The binder covers a surface of bacterial cystathionine beta-lyase where helices present nonpolar side chains, including a tryptophan flanked by acidic residues. Neighboring strands and loops add two arginines and further hydrophobic patches.

Target sequence: MNVLSMHALIGAYSSDGRVWMEELKKVLESNINLVYSFFQNEVQGVSLRKPEGTYVVVPNFENWCKVHGRTFDELLRSGVEVGVLWRDGRQFHIPYGIRLALGLPTQKLEEVLHRLKQYVL

Starting design, an 80-residue minibinder: SNLEDLEDFAREDGLEFFYYFVKYEVLGGRIKSSKSFIRRVIKNLKEFMNTEEMKKFFKKYPHIEKMMEELLKELEEKVQ

This is the structural model for those sequences.
């Protein structure tokens, strides 16, 4: 769903609709910044570009896998084993990419990142 | 096909985020909205879900359809 479709769904040109869109953008930006900061400051070897106009975040683990001597499949399974619902990016032609869901309350996203740091990465 | 798959992926994530936002920020009470505005969102969401494009999408992603149906039920309860 692109930004224009979200505007139409909400009716963003009313006062209530403008508030919903602004708050939605704030939550989205907060969650994106949280994920970006995590991969920049708490994990080595993972590349991530900040998304623009999208709800999709796909960190790339190519260098991480090389440095730690782990296969991509081993990495993907290890997150699932600790309850992280992340999805293989290879179906979207991103061979070492794993999709992280941003559709979570910020506190739950923090727990996901904590599990990744503690048990996977 | 690659473009269609990327559009489906983006649609899935956007609708999941919309679900999160409405359920926890609006229905949870942090964001206040008039009942008349919420009735408009209900109408818009129903119309959106009934498009042929969305019916095809829901066949591929039935969990998203279930999330939208649950959201509609909760929104309808709020505006009773």
């Amino acid at each position: 769903m692109n930004v224009l479709s979200m505007h139409a769904l909400i009716g963003a040109y009313s006062s209530d609709g403008r508030v919903w869109m602004e708050e939605l953008k704030k939550v989205l930006e907060s969650n994106i910044n949280l994920v970006y900061s995590f991969f920049q400051n708490e994990v080595q070897g993972v590349s991530l570009r900040k998304p623009e106009g999208t709800y999709v975040v796909v960190p790339n683990f190519e260098n991480w896998c090389k440095v730690h001597g782990r296969t991509f499949d081993e990495l993907l399974r290890s997150g699932v084993e600790v309850g992280v619902l992340w999805r293989d990016g290879r179906q979207f032609h991103i061979p070492y990419g794993i999709r992280l869901a941003l559709g979570l309350p910020t506190q739950k996203l923090e727990e996901v990142l904590h599990r990744l740091k503690q048990y996977v990465l | 096909s690659n473009l269609e798959d990327l559009e489906d992926f983006a649609r899935e994530d956007g609708l999941e985020f919309f679900y999160y936002f409405v359920k926890y920020e609006v229905l949870g009470g942090r964001i206040k909205s008039s009942k008349s505005f919420i009735r408009r969102v209900i109408k818009n969401l129903k119309e959106f879900m009934n498009t042929e494009e969305m019916k095809k999408f829901f066949k591929k992603y039935p969990h998203i359809e279930k999330m939208m149906e649950e959201l509609l039920k909760e929104l309808e309860e709020k505006v009773q």

At the start, binder helix 1 lays F17, F18, Y20 and F21 against the target, while its E12 and D13 pair with target R87 and R99. The following loop and helix 2 cover target L9, I10, D16, W20 and E23.

All structures and shifts in binding described here are predictions from computation, not experimental observations. Each variant is made from the reference, meaning the best design so far, and is compared with it. Changes are always to the binder, and target residues are marked as such.

## Variant 1

With E16D, Y24E and E25F in helix 1, the design scores below the starting reference. F25 reaches target W20, E23, L24 and V27, where glutamate only grazed V27. Binder E24 stays against target P105, and position 16 remains marginal. Meanwhile binder D13, F17 and F21 lose target V56, V27 and E23 respectively, although both rings find new partners. The added bulk may disturb existing packing, but no single change is isolated.

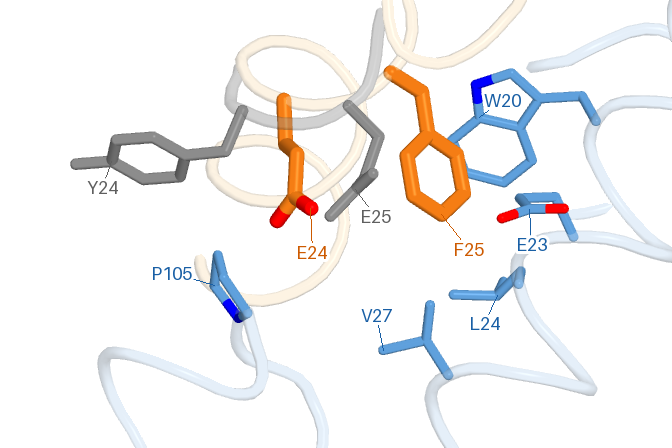
E25F and Y24E near target W20, E23, V27 and P105, with old side chains gray, new ones orange and target residues blue. Each close-up shows one of several predicted models, with close polar atoms joined by dashes; the discussion ignores those that don't recur across predictions.

## Variant 2

Combining E25F with F48M and E74D leaves predicted affinity about unchanged, so the reference stays. This time F25 lies on target V27, L104 and P105, a nonpolar patch suited to a ring. In helix 2, M48 gives up most of the contact that phenylalanine had with target L9, and position 74 in helix 4 has no stable partner either way. Gains and losses may cancel.

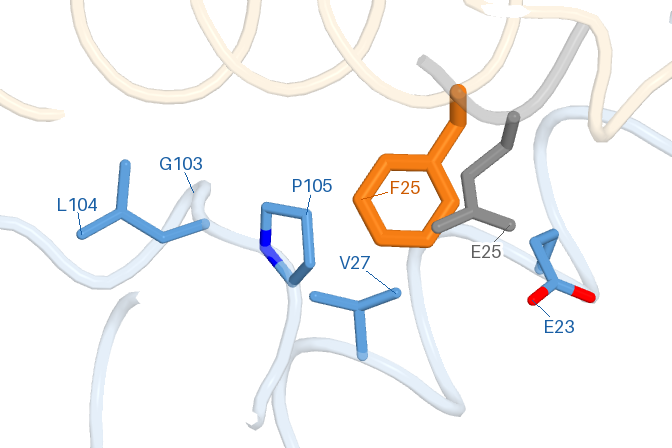
E25F beside target V27, L104 and P105.

## Variant 3

Y24E, F37H and F48M together score about level with the reference and are not kept. In helix 2, F37 rested on target I10, D16, G17 and W20. Histidine retains target D16 and W20 and uses its polar ring to hydrogen bond with the backbone of target I10. Binder E24 still meets target P105, while M48 lets go of target L9.

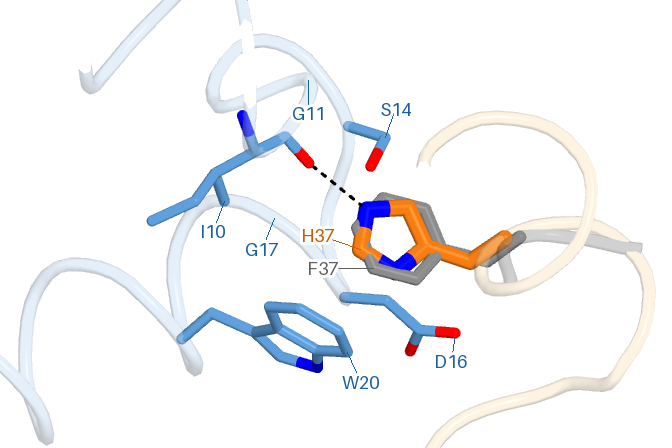
F37H among target I10, D16 and W20.

## Variant 4

The loop changes I31Y and S34H, with F37L in helix 2, are expected to reduce affinity sharply. The binder cannot be placed reliably, so the new contacts are unknown. In the reference, I31 leans on target E23, S34 hydrogen bonds to target D16, and F37 covers target W20 and its neighbors. Altering all three plausibly undoes a close local fit.

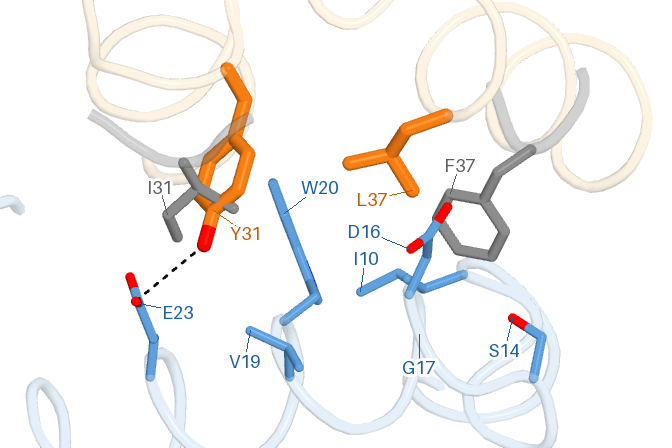
F37L and I31Y with target D16, W20 and E23.

## Variant 5

The helix 1 pair F17I and Y24E scores much like the reference, which stands. F17 spanned target L24, V27, L28, Y55 and G103, whereas the smaller isoleucine reaches only target L28 and G103. Binder E24 keeps target P105, and binder D5 and F9 gain target H93 and V58 respectively. The large ring at position 17 appears dispensable here.

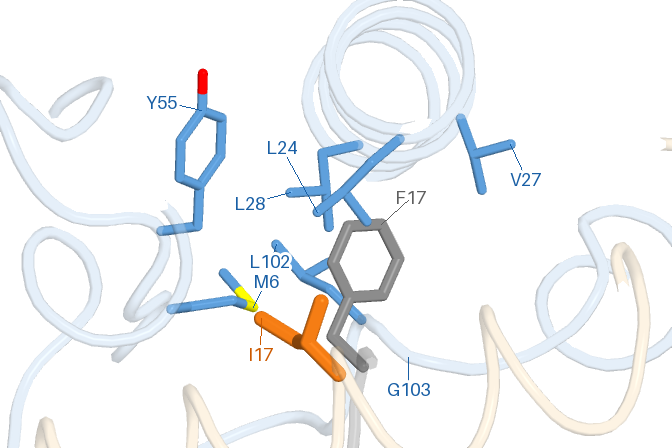
F17I facing target L24, V27, L28, Y55 and G103.

## Variant 6

Introducing two methionines, L15M in helix 1 and I31M in the loop, is expected to reduce affinity. M15 touches target M1 as leucine did, and M31 adds target V19 and W20 to the existing contact with E23. These contacts do not explain the decline, though flexible side chains generally cost more to hold in place.

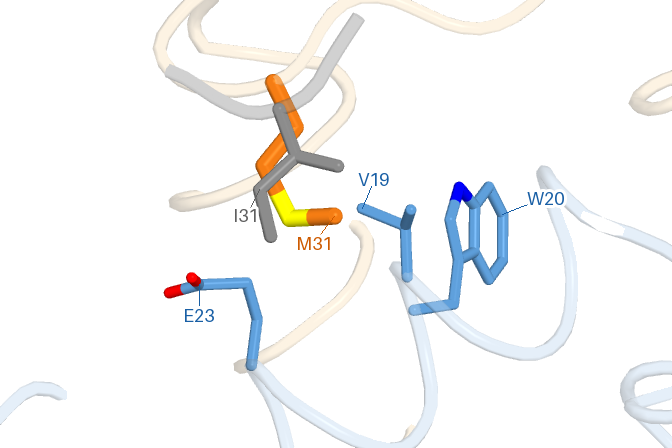
I31M next to target V19, W20 and E23.

## Variant 7

E12D and G14D, both in helix 1, score below the reference. One carbon shorter, D12 loses the salt bridge to target R87. Where glycine made little contact, D14 presses on target M1 and M6 and hydrogen bonds to the backbone of target N2, but the backbone bond between binder A10 and target M1 disappears. Either the lost bonds or a charge between two methionines could be responsible.

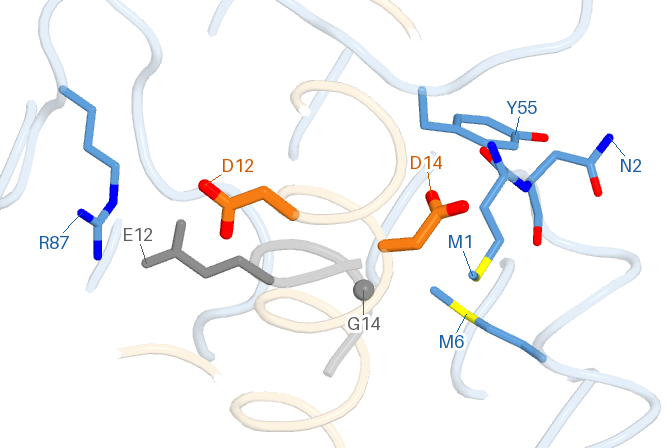
G14D and E12D with target M1, N2, M6 and R87.

## Variant 8

Predicted affinity is reduced by the combination of D5Y, S33F and N44F. Y5 in helix 1 picks up target Q91. F33 in the loop spreads over target D16, V19 and W20, and F44 in helix 2 over target M6, L9 and I10. However, serine had hydrogen bonded to target W20 and asparagine to the backbone of target L9. The extra packing seems not to repay the loss of these bonds.

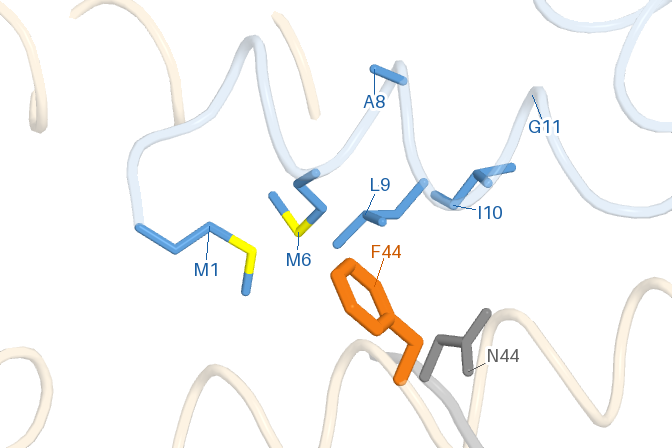
N44F against target M6, L9 and I10.

## Variant 9

D5L, Y20I and F21I in helix 1 score far below the reference, and no dependable bound arrangement emerges. D5 was peripheral, but Y20 covered target V27 and G103 through P105, and F21 sat on target W20, E23 and L24. Isoleucine is smaller and branches close to the backbone, so it probably cannot stand in for these central rings.

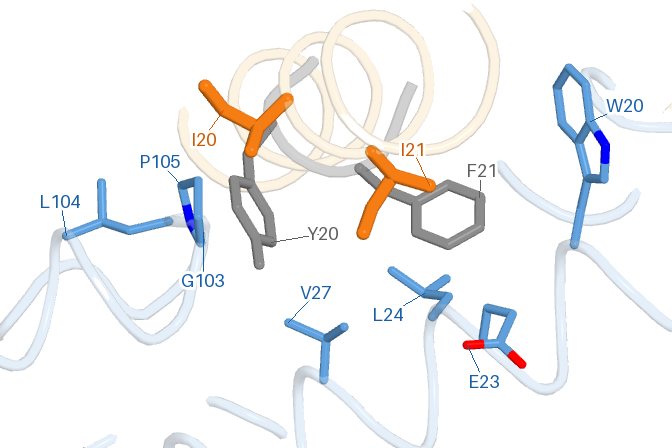
Y20I and F21I with target W20, L24, V27 and P105.

## Variant 10

E16D, F37S and Y61F are expected to enhance affinity, and all three enter the new reference. S37 trades broad ring packing for a hydrogen bond to target D16, an acid that may prefer a hydroxyl neighbor. Binder D16 remains marginal, and F61, in a loop, loses tyrosine's faint contact with target R87. New polar links join binder D5 to target H93, binder E12 to target R99 and binder R40 to the backbone of target I10, so the gain may be shared among several sites.

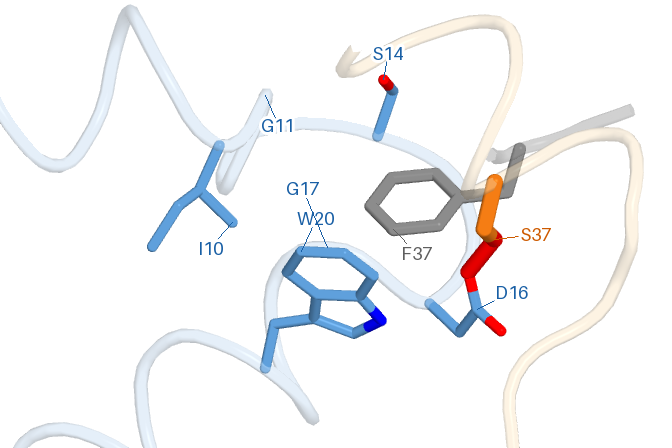
F37S near target I10, D16 and W20.

## Variant 11

Adding G14A and S37H gives a design that scores above the reference and replaces it. The methyl group of A14 settles on target M1 and Y55 without the charge that aspartate brought. H37 gives up serine's bond to target D16 but hydrogen bonds to target S14 and the I10 backbone, while resting on target G11, D16 and W20. A polar ring seems to suit this mixed site, although H37 brought no net gain among the different changes of variant 3.

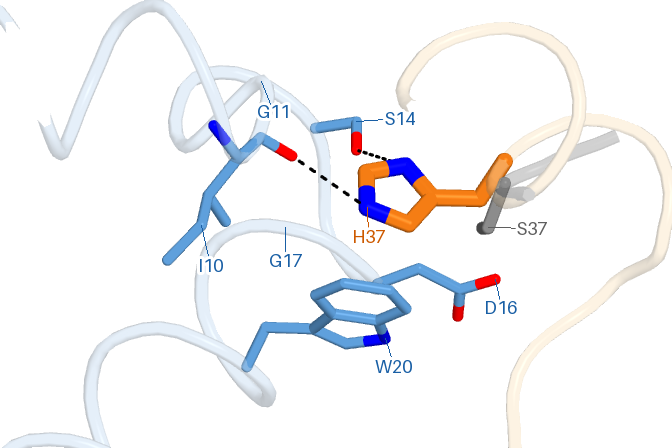
S37H surrounded by target I10, G11, S14, D16 and W20.

## Variant 12

F17I, E25F and F48M together score above the reference and are carried forward. I17 keeps only target L28 from the ring's many neighbors, and M48 largely withdraws from target M1 and L9. F25 extends from target V27, which glutamate already touched, onto target L104 and P105. That nonpolar cover is a plausible source of the gain. Yet each change has appeared before in a variant that did not improve, so the combination or the updated background probably matters.

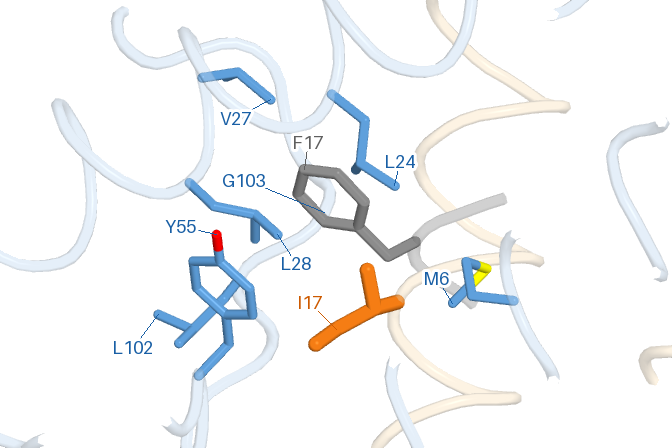
F17I with target L24, V27, L28, L102 and G103.

## Variant 13

F21H in helix 1 and R30F in the loop are expected to reduce affinity greatly. F21 lay on target W20, E23 and L24 and shared a backbone hydrogen bond with target G103; histidine retains only target L24. F30 finds no lasting partner, whereas arginine touched target P105. Together with variant 9, this suggests that position 21 needs a large nonpolar ring.

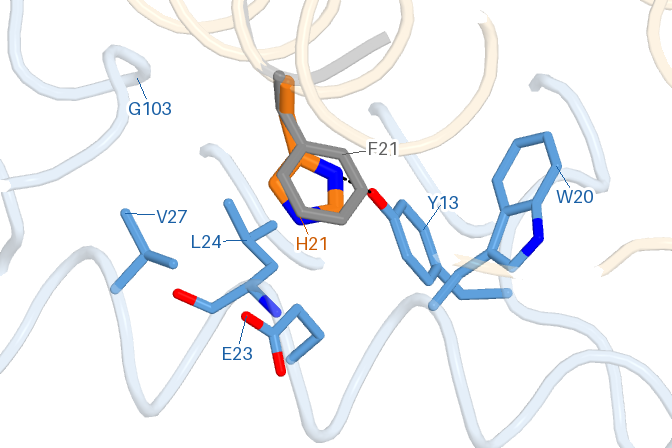
F21H beside target W20, E23, L24 and G103.

## Variant 14

With D13L and the reversions I17F and H37F, the design scores far below the reference. L13 still touches target V56 and R99 but cannot form aspartate's salt bridge to that arginine. F37 packs well but forfeits the hydrogen bonds to target I10 and S14. Since F17 regains broad contact around target L28, the missing polar interactions are the likelier cause.

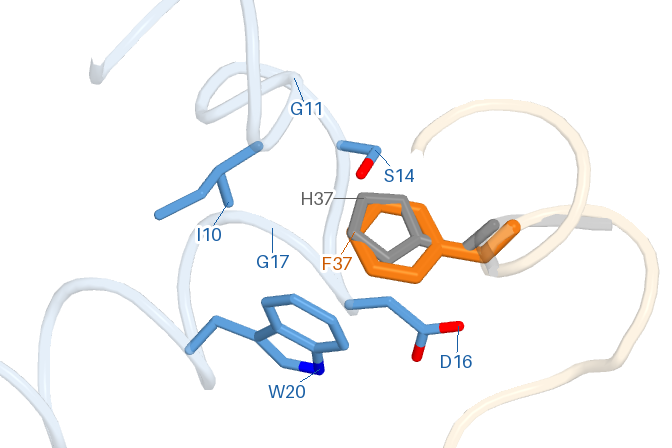
H37F among target I10, S14, D16 and W20.

## Variant 15

A14K, F25R and S33K add three positive charges and are expected to reduce affinity steeply. K14 meets target M6 where alanine met target M1. R25 forms a salt bridge with target E23 and keeps target V27, but leaves target L104 and P105. K33 loses serine's hydrogen bond to target W20. One new ion pair apparently cannot make up for these losses.

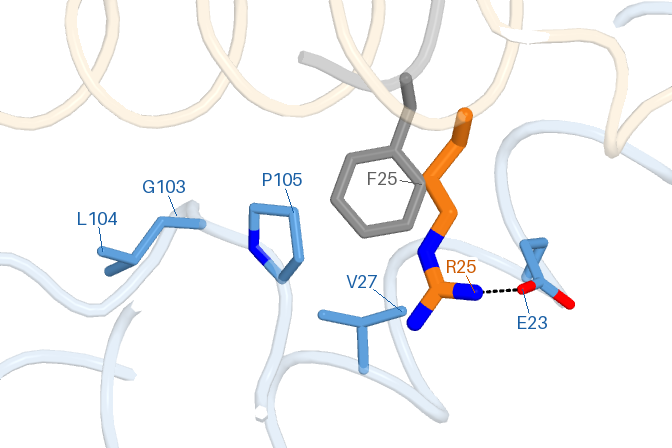
F25R with target E23, V27, L104 and P105.

## Variant 16

The set R11N, F18R and L45M scores far below the reference, with too uncertain a placement to assign contacts. Previously R11 touched target M1, L45 touched target L9, and F18 nestled against target M6, L9 and I10. Putting arginine into that hydrophobic cluster is the most suspect change, though it is not tested alone.

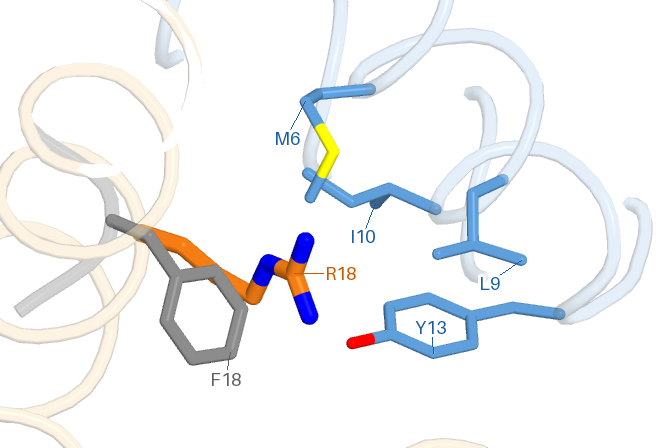
F18R facing target M6, L9 and I10.

## Variant 17

For D8R in helix 1 with R30H and I31N in the loop, a large reduction in affinity is expected. Again the complex cannot be modelled with confidence. D8 only brushed target F92, while R30 lay on target P105 and I31 on target W20 and E23. Every variant that replaces I31 has fallen behind, hinting that its compact, branched shape helps seat the loop.

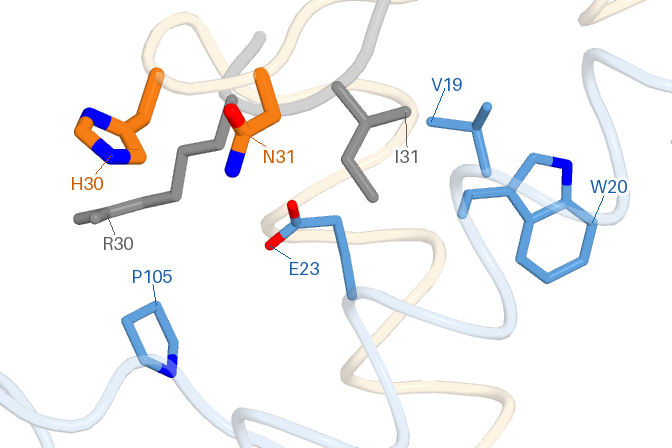
I31N and R30H near target W20, E23 and P105.

## Variant 18

E12Y, N44Y and L45V score on a par with the reference, which is retained. Y12 stays against target F92 and R99 without the salt bridge. In helix 2, Y44 packs against target A8 and L9 instead of bonding to their backbone, and the shorter V45 scarcely reaches target L9. Aromatic packing may roughly offset the lost polar bonds.

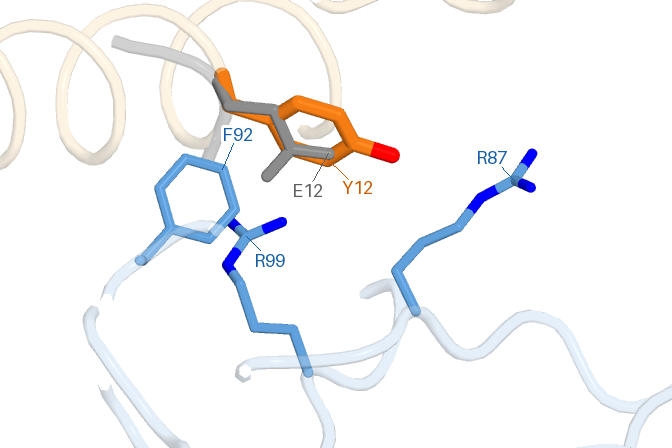
E12Y beside target R87, F92 and R99.

## The resulting design

The best design overall is variant 12, which scores far above the start and has a confidently predicted interface. It carries G14A, E16D, F17I, E25F, F37H, F48M and Y61F.

Final sequence: SNLEDLEDFAREDALDIFYYFVKYFVLGGRIKSSKSHIRRVIKNLKEMMNTEEMKKFFKKFPHIEKMMEELLKELEEKVQ

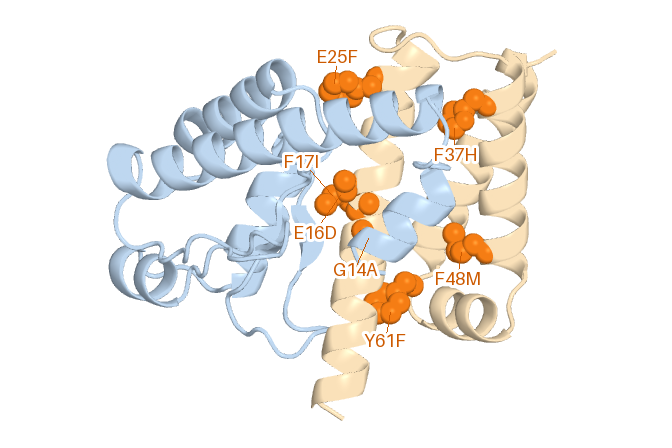
The whole final complex, with the target pale blue, the binder pale orange and side chains that differ from the start as orange spheres.

## What this target wants

Because changes always come in groups, preferences at single positions are inferences. The predictions favor an aromatic face on binder helix 1: F18 on target M6, L9 and I10, Y20 around target G103 and L104, F21 on target W20 and L24, and F25 across target V27, L104 and P105. Binder position 17 can be the smaller isoleucine, and position 14 does best small and uncharged.

Around that core, they favor well-matched polar groups. In the final design, binder E12, D13 and D16 all form salt bridges with target R99, though the one from E12 appears replaceable. Binder S33 and S34 hydrogen bond to target W20 and D16 respectively, with I31 packed alongside. Position 37 is best served by a hydrogen-bonding side chain, such as histidine reaching target I10 and S14.

The predictions disfavor charge at binder positions 14 and 18, arginine in place of F25, smaller or more polar replacements for F21, loss of the acid at 13, and substitutions at loop positions 31, 33 and 34. Added contact alone is a poor guide to expected affinity, especially when it costs an existing hydrogen bond.